# Mutating a nanobody against a HAF family repeat protein

The target was a HAF family extracellular repeat protein from Paraburkholderia.

Target sequence, possibly a single domain: MKRANDARFPGDGGTYVFLVAILGPDSDAPVSAEAYSLGNDGQAAGTTFVNYEGQSWPVGAQWLNGALTSTLPPPNHTTFWGIKDGLVAVGSMTTNNYTTESAIVVDTGSVTDLSALVGPNSWAADVNDQGLVCGGSTNGEGFLYSVPANRLVTTVSTLNLAAACTL

Starting nanobody, numbered sequentially rather than by an antibody scheme: QVQLQESGGGLVQAGGSLRLSCAASGSTSGIYRYGWYRQAPGKEREFVAGIYRSGPTFYADSVKGRFTISRDNDTVYLQMNSLKPEDTAVYYCAAFVRDKSVTGGPRRYWGQGTQVTVSS

Computed backbone of the complex, before any changes:
């Protein structure tokens, strides 16, 4: 049996899929989970599946040492792509009947949809230890957003997109 | 990069069945989710069914109970039963890949589509 804190990501950014003996919010049975990011002190973030309207519903999830600590609620499909700690995780939320996505930041249970700042069809790809969030959009534009400052740090015109997420 | 090839479309009578296949090739290790979408003439492309690499499946309300998505390695299937004329569309396979490049983000790859026509 493999716990969530033992999950690993491939060096080329692939997806780790692991089965853990975890329970969804409304289930007595173990559920599948996919962790995409490891954070500090045994934190992990990714997607789990909850029972909603009679089917398995993908929602952004966080774990601490293999135990589920939070999920984002339906009806949007959500995924976390990056996590800083137990308070801050970032990712995407599907909109428009699963055809578009919005970049999201979750800070201490509060969800901020960044699409008003960075445009539709966007995603938050990672967050560093200082709370700087990097992401992009289908327009080919990148962004850097500060969670502590609650604002965009830089715009497309001043940002080297590849370098923003490697810092 | 991922290439997707759909097959199995065709003409079928209402109430009949078809099975679509989607073979993924290329850099498939990063695929975390597959989907089937469809587009009828003059309509926007709409979601049909999805499957995560870890196994969970999910369906649009209009096909729930009639369609079943499944996966065998890098081949994804859509079993379509009890077909209705309203199911007539071009069906597209999609693969969703987490790209480590921020500028590429989570990438979506599409197949060329396969026509399904359901006669009344």
């Amino acid at each position: 049996m493999k716990r969530a804190n033992d999950a690993r990501f491939p060096g080329d950014g692939g997806t780790y899929v692991f089965l853990v003996a975890i329970l969804g919010p409304d289930s007595d049975a173990p559920v599948s989970a996919e962790a995409y990011s490891l954070g500090n002190d045994g934190q992990a973030a990714g997607t789990t599946f909850v029972n909603y309207e009679g089917q398995s519903w993908p929602v952004g999830a966080q774990w601490l040492n293999g135990a589920l600590t939070s999920t984002l609620p339906p009806p949007n499909h959500t995924t976390f792509w990056g996590i800083k700690d137990g308070l801050v995780a970032v990712g995407s939320m599907t909109t428009n009947n699963y055809t578009t996505e919005s970049a999201i930041v979750v800070d201490t249970g509060s969800v901020t949809d960044l699409s008003a700042l960075v445009g539709p069809n966007s995603w938050a790809a990672d967050v560093n230890d200082q709370g700087l969030v990097c992401g992009g959009s289908t327009n080919g534009e990148g962004f850097l957003y500060s969670v502590p400052a609650n604002r965009l740090v830089t715009t497309v015109s001043t940002l080297n997109l590849a370098a923003a997420c490697t810092l | 990069q991922v290439q997707l090839q759909e097959s199995g479309g065709g003409l079928v009578q209402a109430g009949g069945s078809l099975r679509l296949s989607c073979a993924a090739s290329g850099s498939t290790s990063g695929i975390y989710r597959y989907g089937w979408y469809r587009q009828a003439p003059g309509k926007e492309r709409e979601f049909v069914a999805g499957i995560y690499r870890s196994g969970p499946t999910f369906y649009a309300d209009s096909v729930k109970g009639r369609f079943t998505i499944s996966r065998d390695n890098d081949t994804v299937y859509l079993q379509m039963n009890s077909l209705k004329p309203e199911d007539t569309a071009v069906y597209y396979c999609a693969a969703f890949v987490r790209d480590k490049s921020v500028t590429g983000g989570p990438r979506r790859y599409w197949g060329q589509g396969t026509q399904v026509t359901v006669s009344s």

All structures and binding outcomes described here were computed, and none was measured.

## 1. Ser54Arg/Gly105Arg

Against this target, Ser54Arg/Gly105Arg was predicted to be unfavorable. Ser54, in the binder's CDR2, had hydrogen-bonded to target Glu34 through both backbone and side chain. Arginine merely packed against target Ser32 and Glu34, forming no salt bridge. In CDR3, Arg105 reached target Trp123 and Leu161, but the pose shifted and binder Tyr59 lost its backbone bond to target Gln55. The lost bonds may have outweighed the added packing, and the starting design was retained.

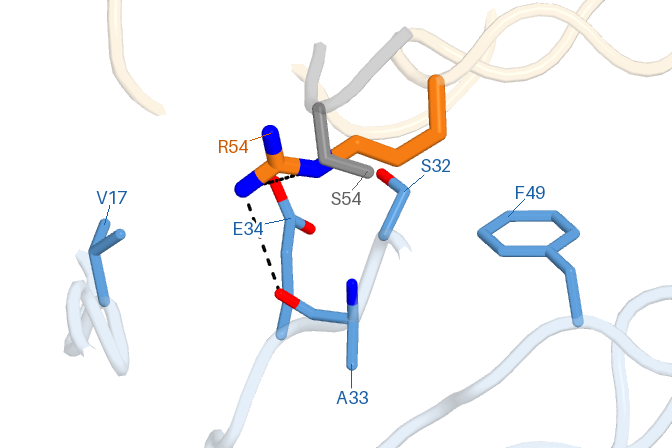
Ser54Arg, with the old side chain gray, the new one orange, and target residues including Ser32, Glu34 and Phe49 blue. In every panel, a dashed line is a polar contact in that particular model; the discussion ignores those that don't recur across predictions.

## 2. Tyr32Ser/Pro56Thr

Taken as a pair, Tyr32Ser/Pro56Thr appeared to disfavor binding in the prediction. In the binder, Tyr32 of CDR1 had rested against target Tyr36 and Trp81, and Pro56 of CDR2 against target Ser32 and Phe49. Small polar side chains would plausibly cover these largely aromatic patches less well, but the variant could not be placed reliably, so its contacts were unknown.

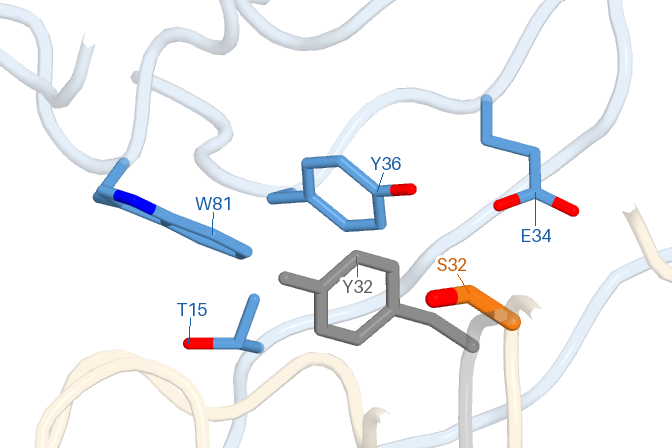
Tyr32Ser beside target Glu34, Tyr36 and Trp81.

## 3. Tyr32Gly/Tyr52Ile

The predicted effect of Tyr32Gly/Tyr52Ile on affinity was strongly detrimental. Glycine removed the binder's side chain at position 32, while isoleucine replaced a CDR2 ring that had lain against target Glu34, Phe49 and Pro58. Again, no trustworthy complex emerged. Giving up two broad aromatic surfaces probably caused the decline, although their shares could not be separated.

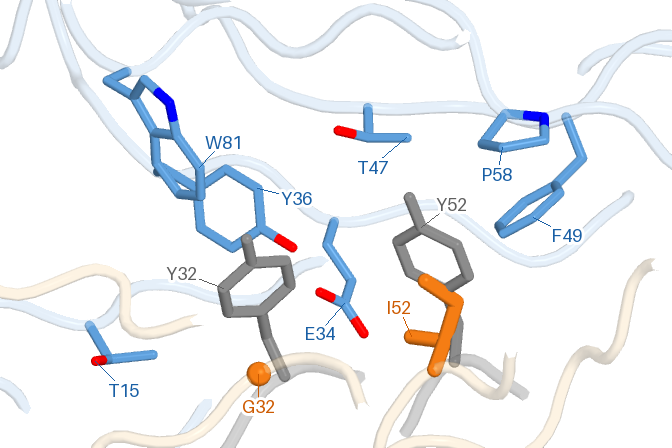
Tyr32Gly/Tyr52Ile with target Glu34, Tyr36, Phe49, Pro58 and Trp81.

## 4. Arg53Gln/Arg98Tyr

With Arg53Gln/Arg98Tyr, modelled binding improved over the starting design. Binder Arg98, in CDR3, had packed against target Trp81 and hydrogen-bonded to the backbones of target Tyr36 and Trp81. In a shifted pose, the tyrosine contacted target Thr15, Tyr36 and Trp81, bonded to the target backbone at Trp81 and Ala125, and used its own backbone to bond to Thr15.

CDR2 position 53 only grazed target Glu34 before and after. An aromatic ring suiting an aromatic patch was therefore the likelier explanation, though neither mutation was tested alone. Both were carried forward.

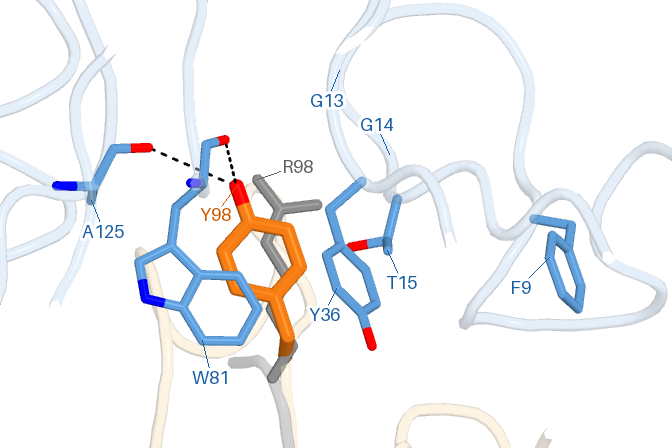
Arg98Tyr among target Thr15, Tyr36, Trp81 and Ala125.

## 5. Arg107Leu

For Arg107Leu, the computed verdict on binding was neutral. The CDR3 arginine had only brushed target Leu161, and leucine found no lasting partner. A nearby hydrophobic residue was evidently not enough to create new packing, and the mutation was not kept.

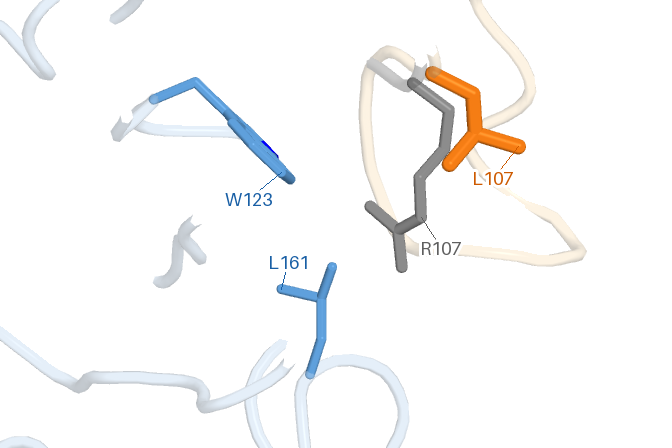
Arg107Leu near target Trp123 and Leu161.

## 6. Gly30Ser/Tyr52Leu

The Gly30Ser/Tyr52Leu variant was expected to bind more loosely than the best design so far. CDR1 position 30 made no stable contact in either form. Binder Leu52 still met target Glu34 and Phe49 but no longer reached target Pro58. New packing by binder Arg45, Phe47 and Phe58 did not compensate, suggesting that the tyrosine's reach and flat shape mattered.

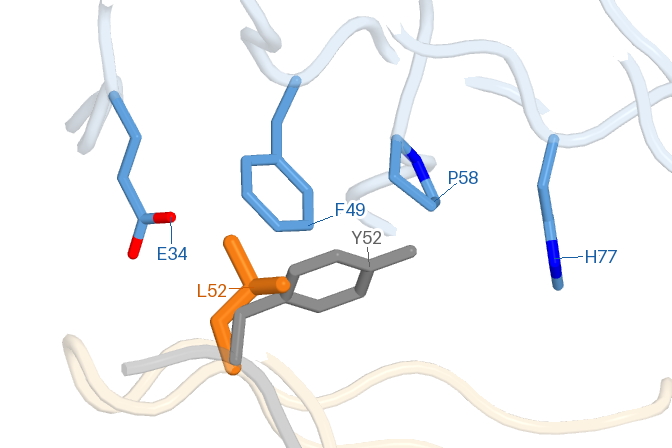
Tyr52Leu with target Glu34, Phe49, Pro58 and His77.

## 7. Ser54Gln/Ser101Asp

Against this target, Ser54Gln/Ser101Asp had no predicted effect on binding and was not adopted. Binder Gln54 exchanged the serine's hydrogen bonds to target Ser32 and Glu34 for packing against target Ser32 and Phe49. CDR3 position 101 lost a faint contact with target Gly13.

The pose shifted, sacrificing some packing but adding hydrogen bonds from binder Tyr52 to target His77 and from binder Arg108 to target Asn121. The serine's bonds thus seemed replaceable when others formed elsewhere.

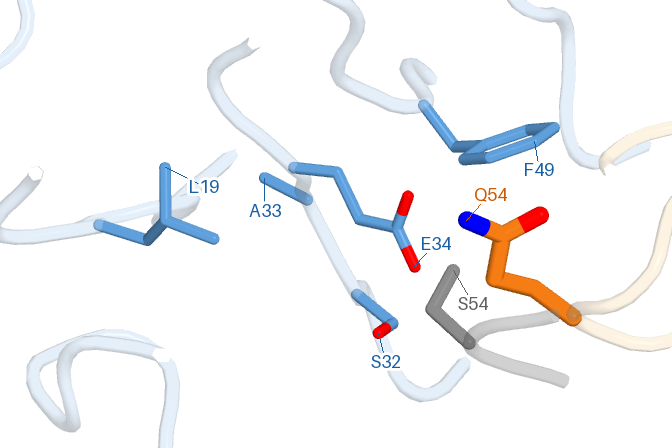
Ser54Gln beside target Ser32, Glu34 and Phe49.

## 8. Gly30Thr

Taken on its own, Gly30Thr appeared neutral for modelled binding. Neither residue at this CDR1 position engaged the target consistently, so the added side chain presumably had little to contribute. Glycine stayed.

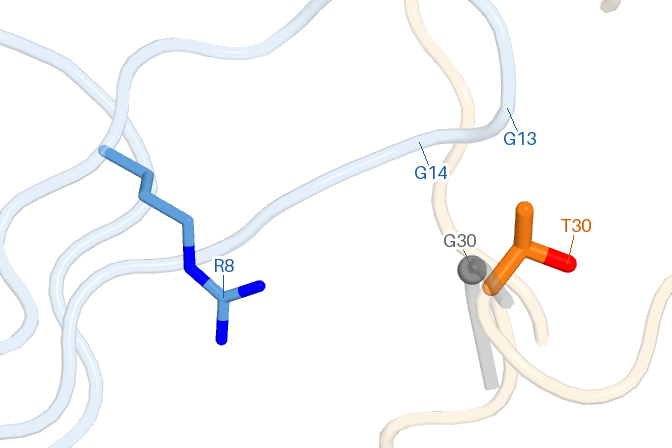
Gly30Thr with target Arg8, Gly13 and Gly14.

## 9. Ser101Glu

From Ser101Glu, no effect on affinity was expected. This CDR3 position traded a marginal contact with target Gly13 for an equally marginal one with target Ala162. The new negative charge found no partner, and serine was retained.

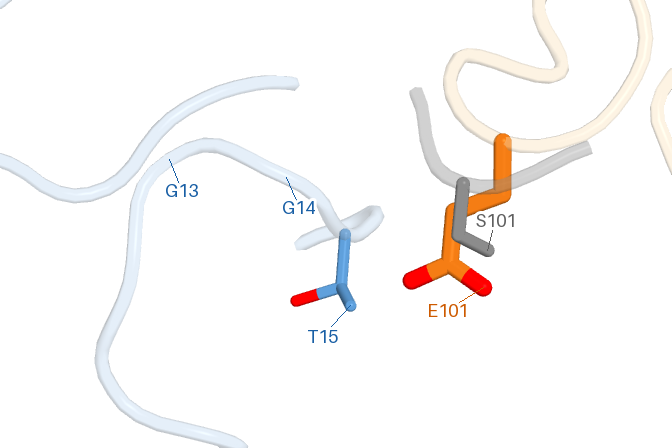
Ser101Glu near target Gly13, Gly14 and Thr15.

## 10. Pro56Gly/Tyr59Ser

With Pro56Gly/Tyr59Ser, both in CDR2, predicted binding deteriorated relative to the best design so far. The proline had fitted against target Ser32 and Phe49, whereas glycine scarcely reached Phe49. Binder Ser59 preserved the bond to target Gln55, as a backbone interaction can survive a change of side chain. The contacts therefore pointed to position 56, where glycine may also have made the loop more flexible.

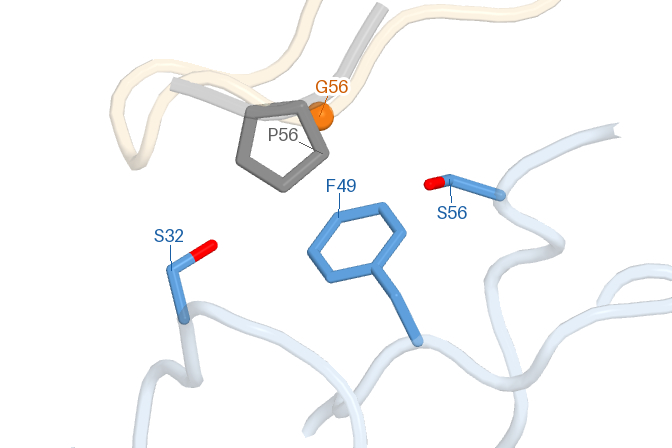
Pro56Gly beside target Ser32, Phe49 and Ser56.

## 11. Ser29Glu/Lys100Met

For Ser29Glu/Lys100Met, the computed binding verdict was unfavorable. Lys100, in CDR3, had formed a salt bridge with target Asp126. Uncharged methionine instead settled against target Pro10 and Tyr16, and the pose moved. Glu29, in CDR1, only skimmed target Gly11. Losing the charge pair was the most plausible cost, and new contacts from binder Tyr52 and Arg108 did not offset it.

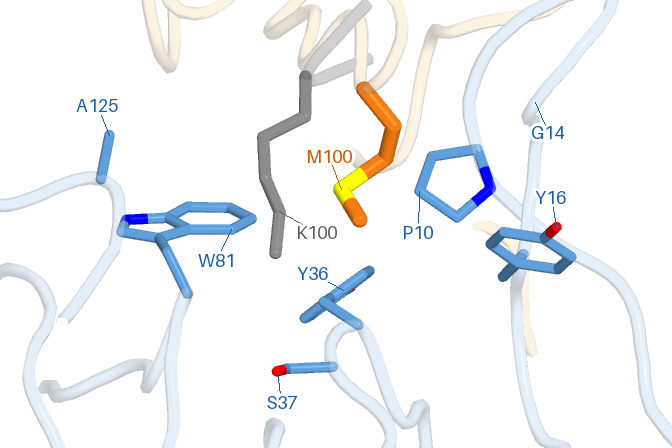
Lys100Met among target Pro10, Tyr16, Tyr36 and Trp81.

## 12. Tyr98Phe

The Tyr98Phe variant was predicted to bind on a par with the best design so far. Binder Phe98 kept the packing against target Trp81 but lost the tyrosine's other contacts, including its hydrogen bonds. This suggested that the ring against Trp81 mattered more than the hydroxyl group. Tyrosine remained in the design.

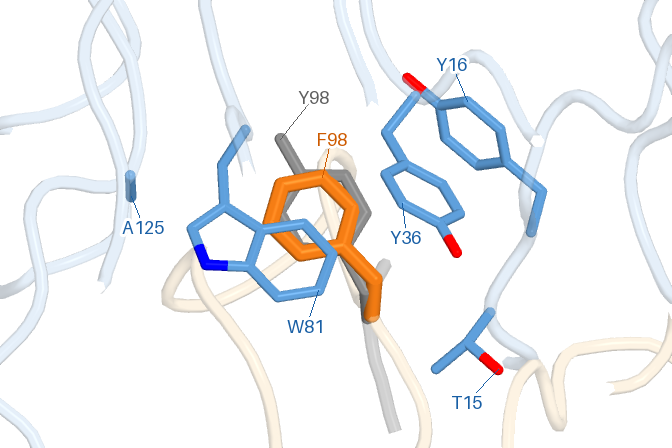
Tyr98Phe with target Thr15, Tyr36, Trp81 and Ala125.

## 13. Phe58Pro

Against this target, Phe58Pro was predicted to be favorable. The CDR2 phenylalanine had packed only against target His77. Proline kept that contact and added target Trp57 and Pro58, while binder Phe47 also gained His77. The compact ring may have let the surfaces fit more closely, or steadied the backbone. As the sole change, it could be credited with the gain and was carried forward.

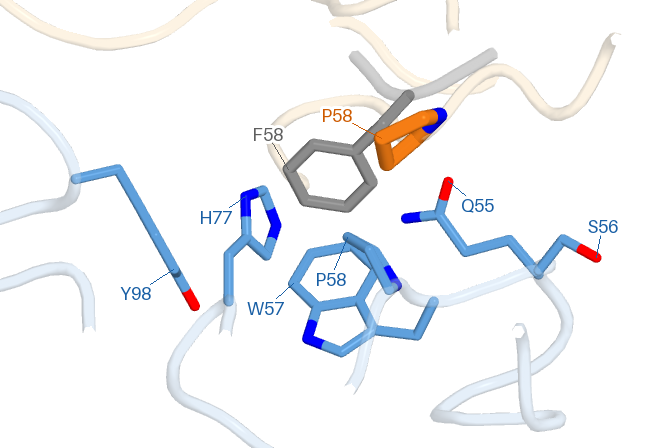
Phe58Pro beside target Trp57, Pro58 and His77.

## 14. Ser29Gly

By itself, Ser29Gly appeared to leave predicted binding unchanged. Neither serine nor glycine at this CDR1 position held a contact with the target, and the mutation was set aside.

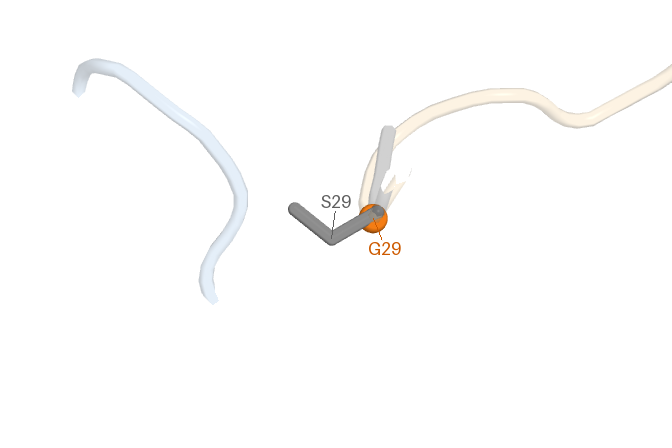
Ser29Gly, with no target residue close enough to be drawn.

## 15. Thr57Tyr/Asp99Glu

The expected effect of Thr57Tyr/Asp99Glu on affinity was detrimental. In CDR2, threonine had hardly touched target Gln55, whereas tyrosine packed against target Phe49 and Ser56. However, binder Ser54 lost its bonds and packing with target Glu34, while gaining a bond to target Ser32. CDR3 position 99 had no steady contact either way, so the bulky tyrosine may have displaced its own loop.

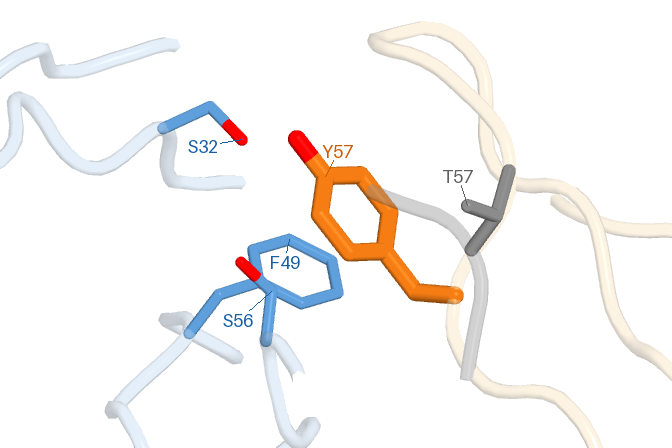
Thr57Tyr near target Ser32, Phe49 and Ser56.

## 16. Tyr32Met/Ser54Lys

With Tyr32Met/Ser54Lys, modelled binding fell far below that of the best design so far. Binder Met32 still contacted target Tyr36 and Trp81. Binder Lys54 packed only against target Ser32, giving up every interaction with target Glu34, which binder Tyr52 also lost. As with arginine earlier, a long positive side chain failed to pair with the glutamate. Methionine may also have been a poor substitute for an aromatic ring.

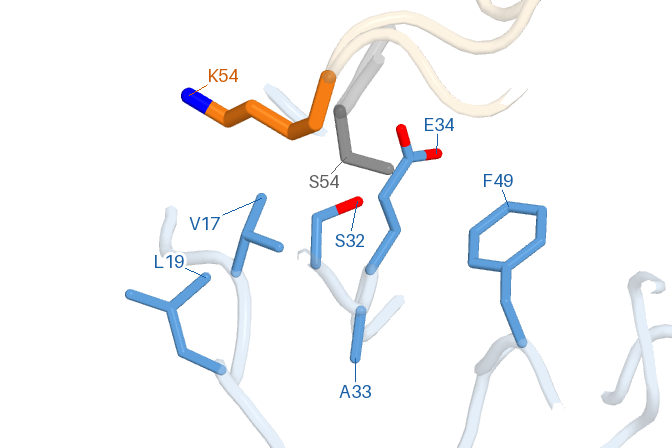
Ser54Lys with target Ser32, Glu34 and Phe49.

## 17. Tyr34Met/Phe96Asp

For Tyr34Met/Phe96Asp, the predicted binding verdict was favorable, and both mutations were carried forward. Neither CDR1 position 34 nor CDR3 position 96 held a target contact before or after. Elsewhere, framework Phe47 gained a backbone-to-backbone hydrogen bond with target Asn97. Removing two bulky rings may have let the binder settle differently, but direct contacts did not explain the result.

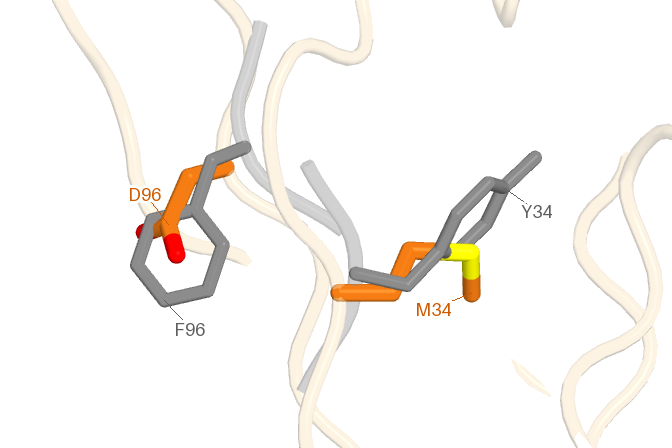
Tyr34Met/Phe96Asp, with no target residue near enough to be shown.

## 18. Pro56Tyr/Ser101Trp

The Pro56Tyr/Ser101Trp variant was expected to bind far more loosely than the best design so far. Binder Tyr56 kept target Phe49 and gained packing and a hydrogen bond with target Ser56, but left target Ser32. Binder Trp101 only grazed target Gly13 and Ala162. In the framework, Arg45 lost target Thr99, and Phe47 lost target His77 and Asn97. The added bulk probably disturbed the fit well beyond the mutated sites.

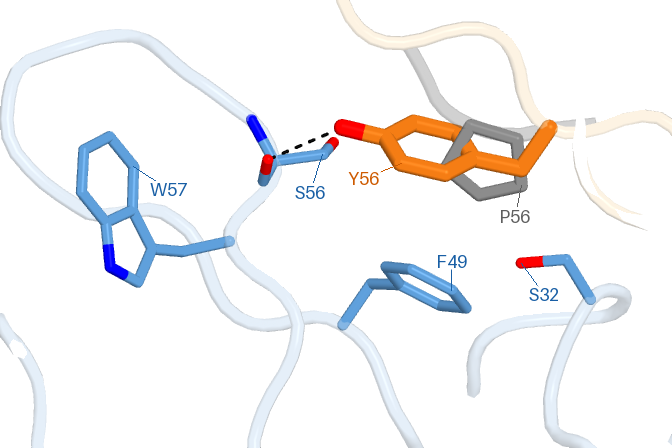
Pro56Tyr beside target Ser32, Phe49, Ser56 and Trp57.

## The final design and what the target favored

The best design overall was variant 17, which carried Tyr34Met/Arg53Gln/Phe58Pro/Phe96Asp/Arg98Tyr. It was predicted to bind far better than the starting nanobody, and its interface was modelled with confidence.

Final sequence: QVQLQESGGGLVQAGGSLRLSCAASGSTSGIYRMGWYRQAPGKEREFVAGIYQSGPTPYADSVKGRFTISRDNDTVYLQMNSLKPEDTAVYYCAADVYDKSVTGGPRRYWGQGTQVTVSS

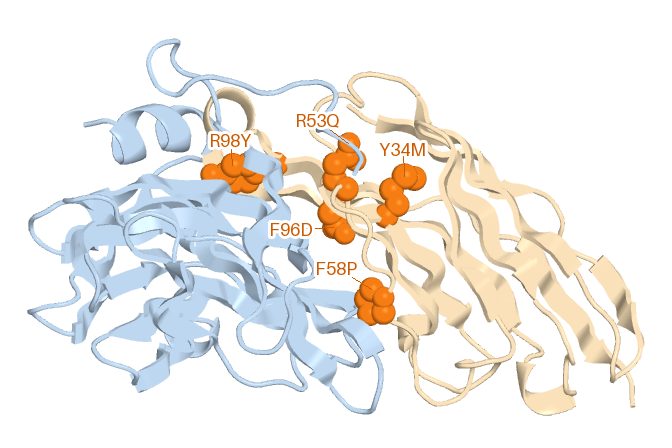
The whole final complex, with the target pale blue, the binder pale orange, and side chains that differ from the start as orange spheres.

The predictions favored rings around target Trp81, supplied by binder Tyr32, Pro106 and either tyrosine or phenylalanine at position 98. They also favored a closely fitting CDR2: Tyr52 across target Glu34, Phe49 and Pro58, a small hydrogen-bonding serine at 54, and compact prolines at 56 and 58. Only the gain from Phe58Pro was isolated, and most other preferences were inferred from paired mutations and contacts.

Around these patches, the favored design paired binder Lys100 with target Asp126 and binder Arg33 with target Glu101. Framework Tyr37, Arg45 and Phe47, together with CDR3 Arg108, held the target segment from Asn97 to Thr99. Binder Met34 and Asp96 helped as a pair, apparently indirectly.

The predictions disfavored variants that replaced binder Tyr32, Tyr52, Pro56 or Lys100, put a long positive side chain at 54, or added bulk at 57. Single mutations at binder positions 29, 30, 101 and 107 offered no predicted gain. Overall, the predictions favored side chains that added close packing while preserving the existing CDR2 and framework contacts.